# Fitting a minibinder to a charged face of a collagen-like protein

How does a small helical protein hold on to a surface crowded with charges? The site on this target, a collagen-like protein from Streptomycetaceae, is a patch of strands and loops where arginines and a lysine lie among aspartates and glutamates, with few nonpolar side chains between them. Water already solvates such groups well, so a binder must offer good partners for any it covers.

Target sequence: MAMRGTPARRAAVVGGPLVGVLREVDRRSRSTTRVRGPVAQPVEGREGPPGPQGPPGPPATRTAAAVVETGADGSVRWDFAEAFAAPPVVGALLVTPGGGQLLTATLEEVTAAYAVVRVWRHKGGRSYAADPGQAVHLTATAAS

Starting design, a 68-residue minibinder: SQRAENLKQIAWNQKVLRTLKGPLRDLQANAKKDGGSPLADTKEEIVKTKGNIAATQAEIARLKALVQ

All structures and outcomes here are computed predictions, and none has been checked by experiment. Each variant mutates the binder and is compared with the working design, the best one so far.

## Pro38→Lys

Is Pro38→Lys a predicted gain, a loss or neutral for binding?

Result: A large predicted gain. The starting design has no reliable placement on the target, whereas this variant settles into one, with Lys38 in the binder's second helix resting against target Arg126. Both are positive, so the contact is a poor explanation for the gain. Removing proline may instead alter the local backbone. This variant becomes the working design.

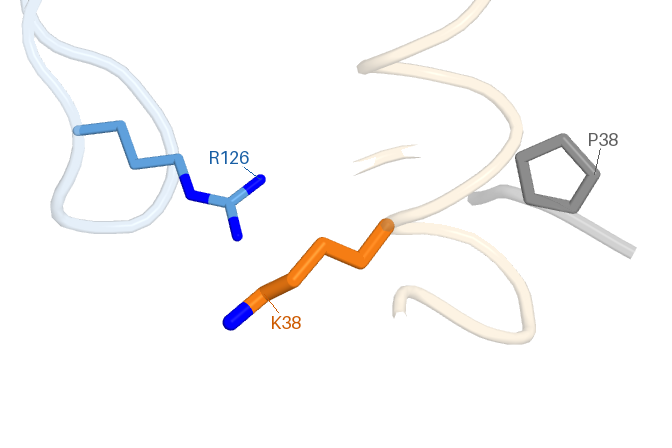
Pro38→Lys beside target Arg126, with the old side chain in gray, the new one in orange and target residues in blue. These views use one predicted model apiece and draw its polar contacts as dashes; the text goes by what most predictions agree on, which may be fewer bonds.

## Lys48→Gln

Does Lys48→Gln help or hurt predicted binding?

Result: It hurts. Lys48, in the second helix, forms a salt bridge with target Asp131, despite lying near the positive Arg121. With glutamine the binder shifts, and the residue instead touches target Arg9 and hydrogen bonds to the backbone of Arg10. The lost charge pair is probably worth more than these substitutes, and Lys48 stays.

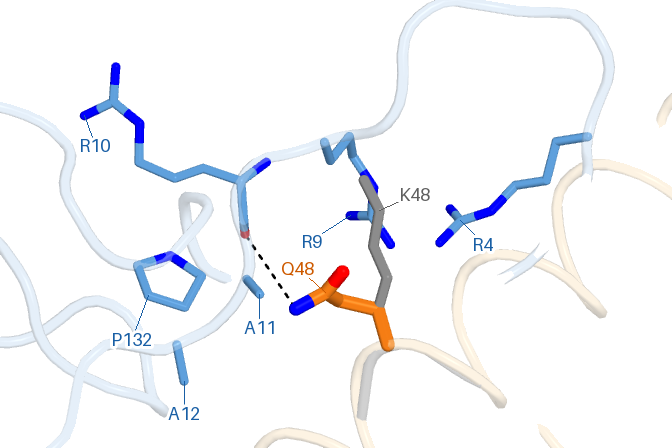
Lys48→Gln, with target residues including Arg9, Arg10 and Pro132.

## Glu5→Lys/Asp41→Ser

Is Glu5→Lys/Asp41→Ser a predicted improvement on the working design?

Result: No, it is a step backward. In the first helix, Glu5 has no lasting contact and Lys5 only grazes target Val14. In the second, Asp41 lies against target Lys123 in a salt bridge, which serine reduces to a hydrogen bond. The binder moves and its Glu45 pairs with Lys123 instead. Losing the Asp41 charge is a plausible cause, though neither mutation is tested alone, and both are dropped.

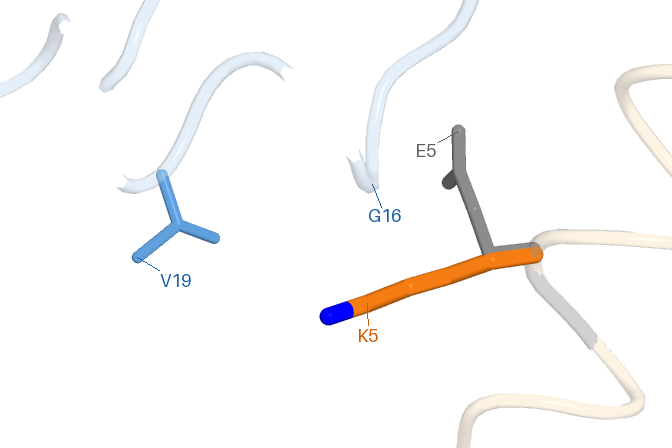
Glu5→Lys, with target Gly16 and Val19.

## Thr19→Arg/Lys38→Asp

Which way does predicted binding move with Thr19→Arg/Lys38→Asp?

Result: Upward. Thr19, in the first helix, simply touches target Asp73. The longer, positive arginine forms salt bridges with both Asp73 and Glu108, and lies against target Arg118 despite their like charge. Asp38 makes no lasting contact, ending the close approach of Lys38 to target Arg126, and binder Asn30 also leaves Arg126 as the pose adjusts. New charge pairs and relieved repulsion could both contribute. The two mutations enter the working design together.

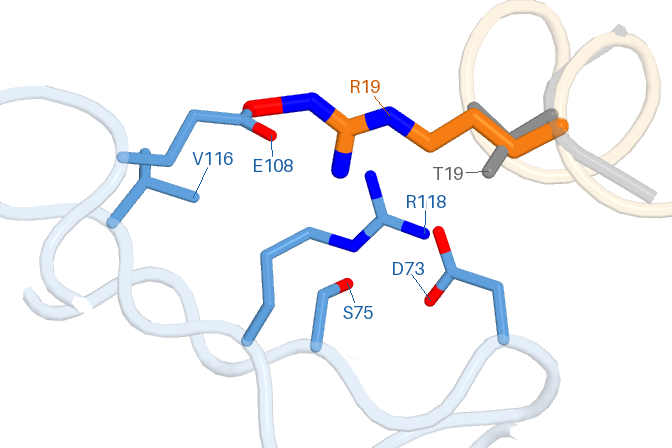
Thr19→Arg, with target residues including Asp73, Glu108 and Arg118.

## Asn52→Gln

Is Asn52→Gln expected to enhance or reduce affinity?

Result: It is expected to reduce it. Asn52, in the second helix, sits against target Ala72 and hydrogen bonds to its backbone. Glutamine touches Ala72 and Pro132 in a shifted pose but loses that bond. One extra methylene seems to carry the amide out of position, so Asn52 stays.

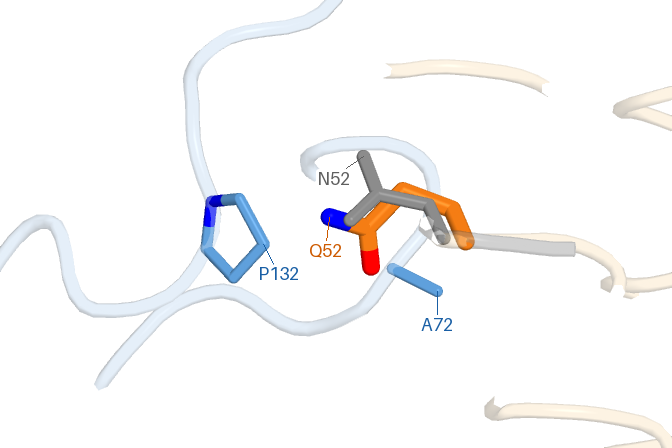
Asn52→Gln, with target Ala72 and Pro132.

## Gln2→Glu

Is the design predicted to bind worse after Gln2→Glu?

Result: No, about the same. Position 2, at the start of the first helix, has no persistent target contact with either side chain. Although the pose moves, the added charge apparently finds nothing to pair with, and the working design keeps Gln2.

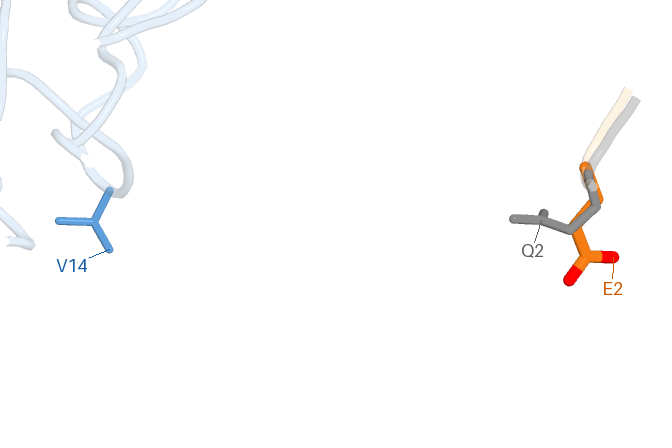
Gln2→Glu, with target Val14.

## Leu27→Phe/Asn52→Ile

Does Leu27→Phe/Asn52→Ile count as a predicted gain, a loss or neither?

Result: A large predicted loss, leaving no dependable pose. In the working design, Leu27 of the first helix rests on target Tyr128, and Asn52 bonds to the backbone of target Ala72. Phenylalanine may be too bulky for the first spot, and an isoleucine side chain cannot hydrogen bond at the second. Either could be responsible, and neither is kept.

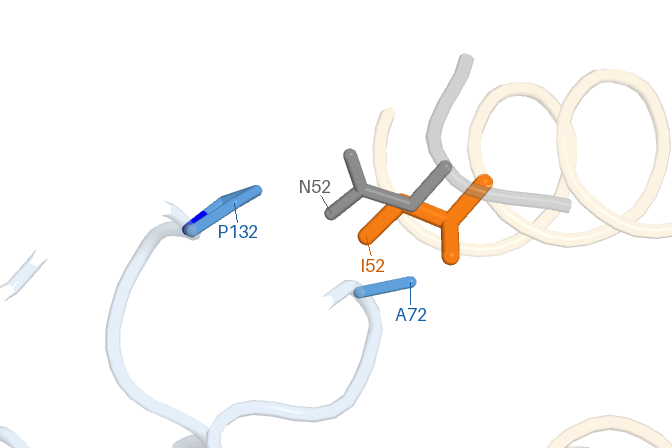
Asn52→Ile, with target Ala72 and Pro132.

## Asn13→Arg/Glu45→Phe

In the prediction, does Asn13→Arg/Glu45→Phe hurt or help binding?

Result: It hurts badly. Position 13, in the first helix, makes no stable contact before or after. Glu45, in the second, forms a salt bridge with target Arg121 and lies against Tyr128. Phenylalanine touches both but has no charge to offer, and the binder shifts, bringing its Asn30 onto target Arg126. The missing salt bridge is the likelier cause, though the mutations are not separated. Both are discarded.

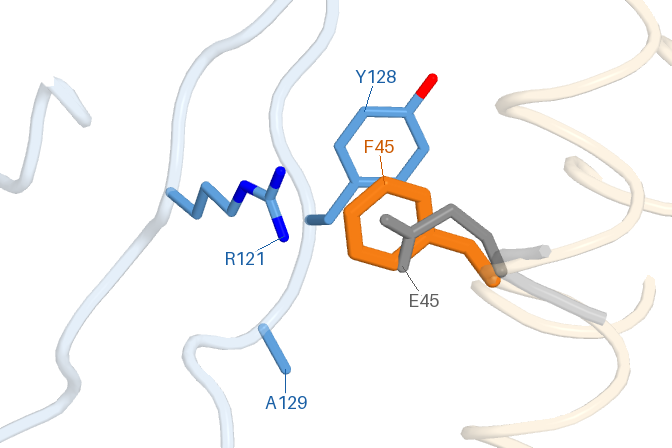
Glu45→Phe, with target Arg121, Tyr128 and Ala129.

## Glu45→Ser

Does Glu45→Ser improve on the working design's predicted binding?

Result: No, it is a long step backward. Serine still touches target Tyr128, but it is short and neutral, and the salt bridge to Arg121 disappears. Binder Asn30 again meets target Arg126 in a shifted pose. This single mutation shows that position 45 matters in its own right, probably through its charge and reach. Glu45 stays.

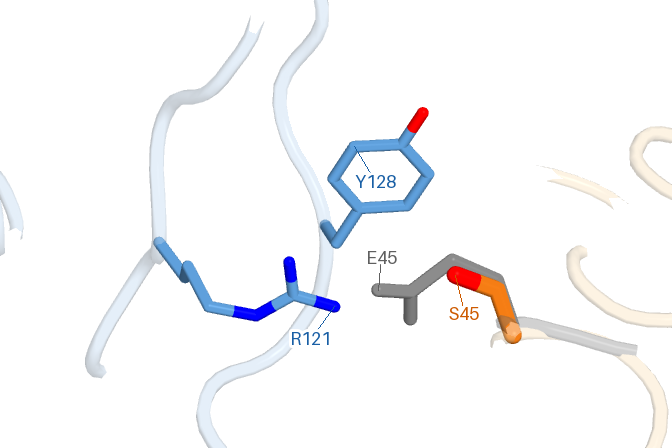
Glu45→Ser, with target Arg121 and Tyr128.

## Leu20→Tyr

In which direction does Leu20→Tyr move predicted binding?

Result: Sharply downward. Leu20, in the first helix, fits against target Ala72 and Asp73. With tyrosine the binder has no credible placement, which suggests that this spot lacks room for a large, rigid ring. Leu20 is retained.

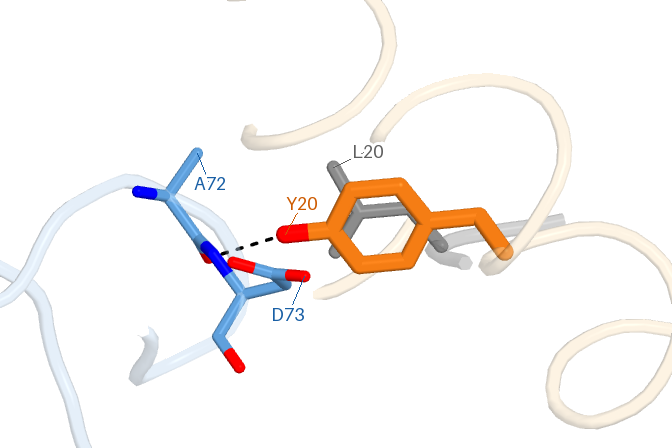
Leu20→Tyr, with target Ala72 and Asp73.

## Asn52→Asp

Should Asn52→Asp be expected to raise or lower affinity?

Result: It is expected to lower it greatly. Aspartate still touches target Ala72, but the backbone hydrogen bond is gone, and binder Arg19 loses its packing against target Asp73 as the pose changes. Aspartate has nearly the shape of asparagine but lacks its hydrogen bond donor, so the bond probably needs a donor at just this distance. The new negative charge may add to the cost. Asn52 remains.

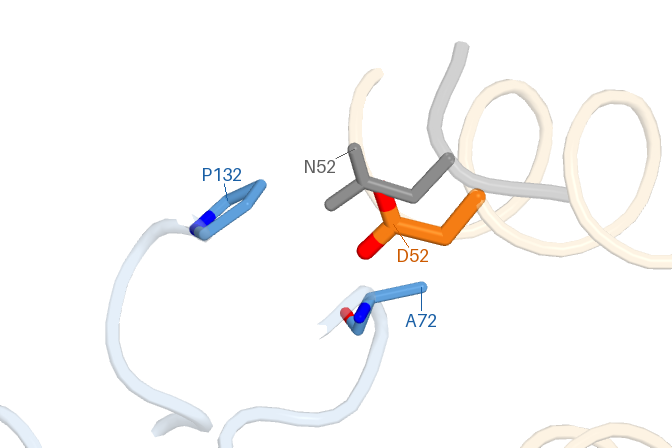
Asn52→Asp, with target Ala72 and Pro132.

## Glu5→Asp

Does Glu5→Asp leave a worse binder in the prediction?

Result: No, it is predicted to bind about as well. Neither acid holds a target contact from this early turn of the first helix. The pose shifts, bringing binder Gln9 against target Val14 and binder Glu44 into a salt bridge with target Lys123, but these bring no net benefit. Glu5 stays.

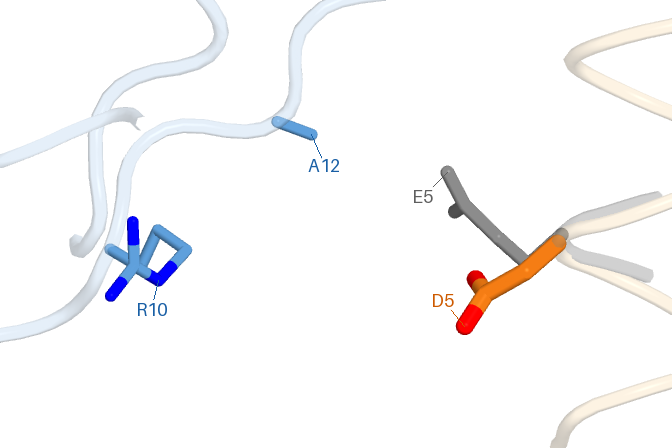
Glu5→Asp, with target Arg10 and Ala12.

## Glu5→Leu/Glu45→Asp

Gain, loss or neutral: what is predicted for Glu5→Leu/Glu45→Asp?

Result: A large loss. Leu5 picks up a contact with target Pro17. Asp45 keeps the salt bridge to target Arg121 but no longer touches Tyr128. The binder moves, gaining contact between its Asn30 and target Arg126 while losing both the salt bridge from its Lys8 to target Asp79 and the hydrogen bond from its Thr42 to Arg126. A shorter acid may pull the interface out of register, though Leu5 could share the blame. Neither mutation is kept.

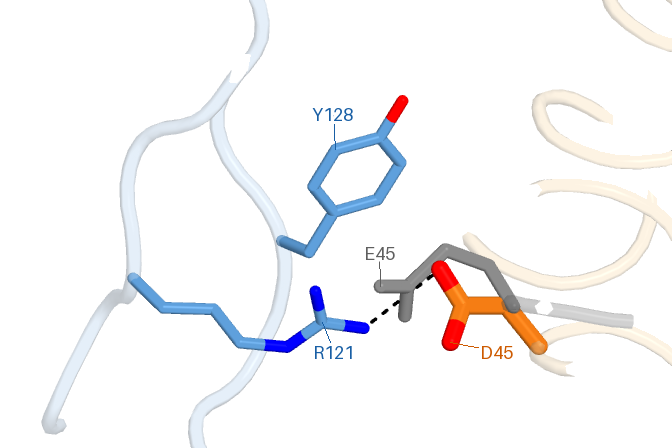
Glu45→Asp, with target Arg121 and Tyr128.

## Trp12→Phe

Is Trp12→Phe predicted to help binding or hurt it?

Result: It hurts severely, and no trustworthy pose remains. Trp12, in the first helix, lies on target Arg77 and Val116. A broad indole suits both an arginine side chain and a nonpolar valine, and the smaller phenyl ring presumably covers too little of them. Trp12 stays.

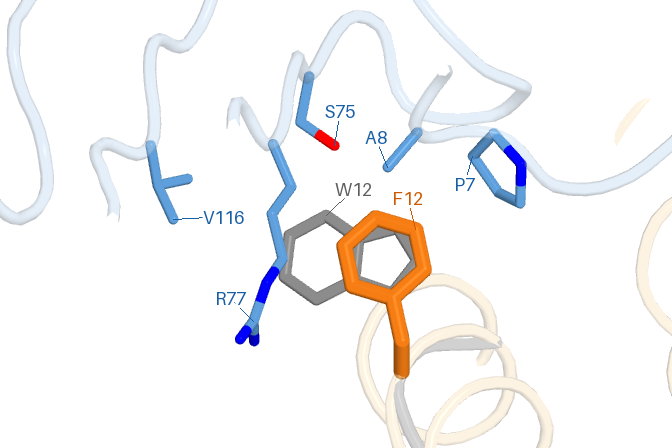
Trp12→Phe laid onto the earlier pose, with target residues including Arg77 and Val116.

## Leu20→Ile/Glu45→Gln

Is Leu20→Ile/Glu45→Gln predicted to be a step forward from the working design?

Result: No, it falls far behind. Ile20 touches target Ala72 and Asp73, as leucine does. Gln45 keeps the contact with target Tyr128 but offers Arg121 a hydrogen bond in place of a salt bridge, and the pose shifts. This suggests that glutamate's length is not enough without its charge, although isoleucine's different branching may also cost something. Both are set aside.

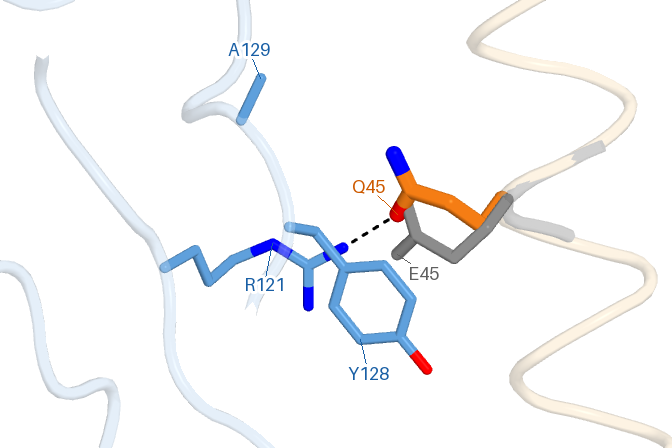
Glu45→Gln, with target Arg121, Tyr128 and Ala129.

## Glu45→Thr/Asn52→Thr

Where does predicted binding go with Glu45→Thr/Asn52→Thr?

Result: Steeply downward, with no convincing pose. These mutations remove the glutamate that engages target Arg121 and Tyr128 and the asparagine that bonds to target Ala72. Short, neutral threonine probably replaces neither well, but the loss cannot be divided between them. The working design is unchanged.

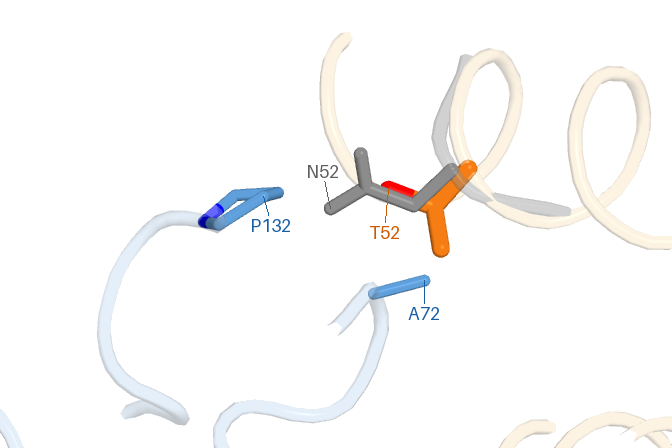
Asn52→Thr laid onto the earlier pose, with target Ala72 and Pro132.

## Pro23→Met

Is Pro23→Met expected to strengthen or weaken affinity?

Result: It is expected to strengthen it. Pro23, in the first helix, has no regular target contact, and methionine only brushes target Ala129 in an adjusted pose. So light a touch hardly explains the gain. Proline cannot donate a backbone hydrogen bond, so replacing it may steady the helix. Met23 joins the working design.

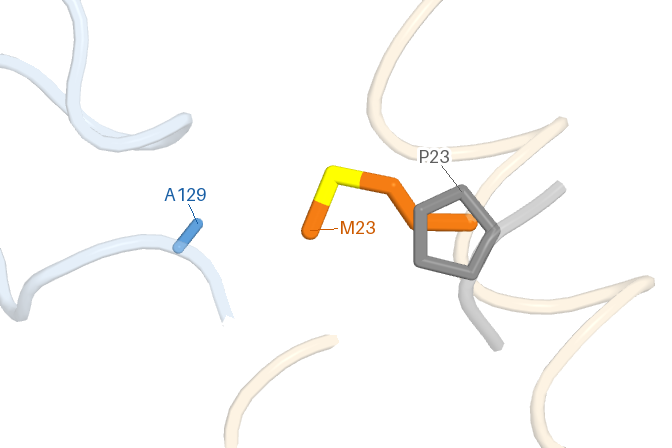
Pro23→Met, with target Ala129.

## What does this target want from a binder?

The best design overall differs from the start by Thr19→Arg/Pro23→Met/Pro38→Asp. It has a confidently modelled interface and is predicted to bind far better than the starting design.

Final design: SQRAENLKQIAWNQKVLRRLKGMLRDLQANAKKDGGSDLADTKEEIVKTKGNIAATQAEIARLKALVQ

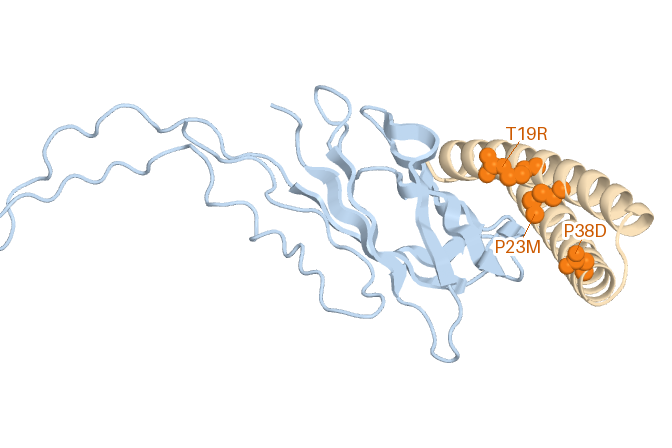
The final complex, with the target in pale blue, the binder in pale orange and side chains that differ from the start as orange spheres.

On the binder's first helix, the predictions favor a broad aromatic, Trp12, over target Arg77 and Val116, and a moderately sized aliphatic, Leu20, against Ala72 and Asp73. They also favor a long positive side chain, Arg19, reaching target Asp73 and Glu108, although it is tested only alongside Asp38. Binder Lys8 pairs with target Asp79, and binder Val16 rests on Asp73.

On the second helix, they favor matched charge and reach: Glu45 for target Arg121 and Tyr128, Lys48 for target Asp131, and probably Asp41 for target Lys123. Position 52 does best with asparagine's short amide bonded to the backbone of target Ala72. Binder Thr42 and the loop residue Asp34 both engage target Arg126.

The predictions disfavor neutralizing these salt bridges, shrinking the ring at 12, placing tyrosine at 20, changing the length or charge of Asn52, and keeping the prolines at 23 and 38. Conservative mutations at the peripheral positions 2 and 5 change little, while at the heart of the interface even a close chemical relative can be costly.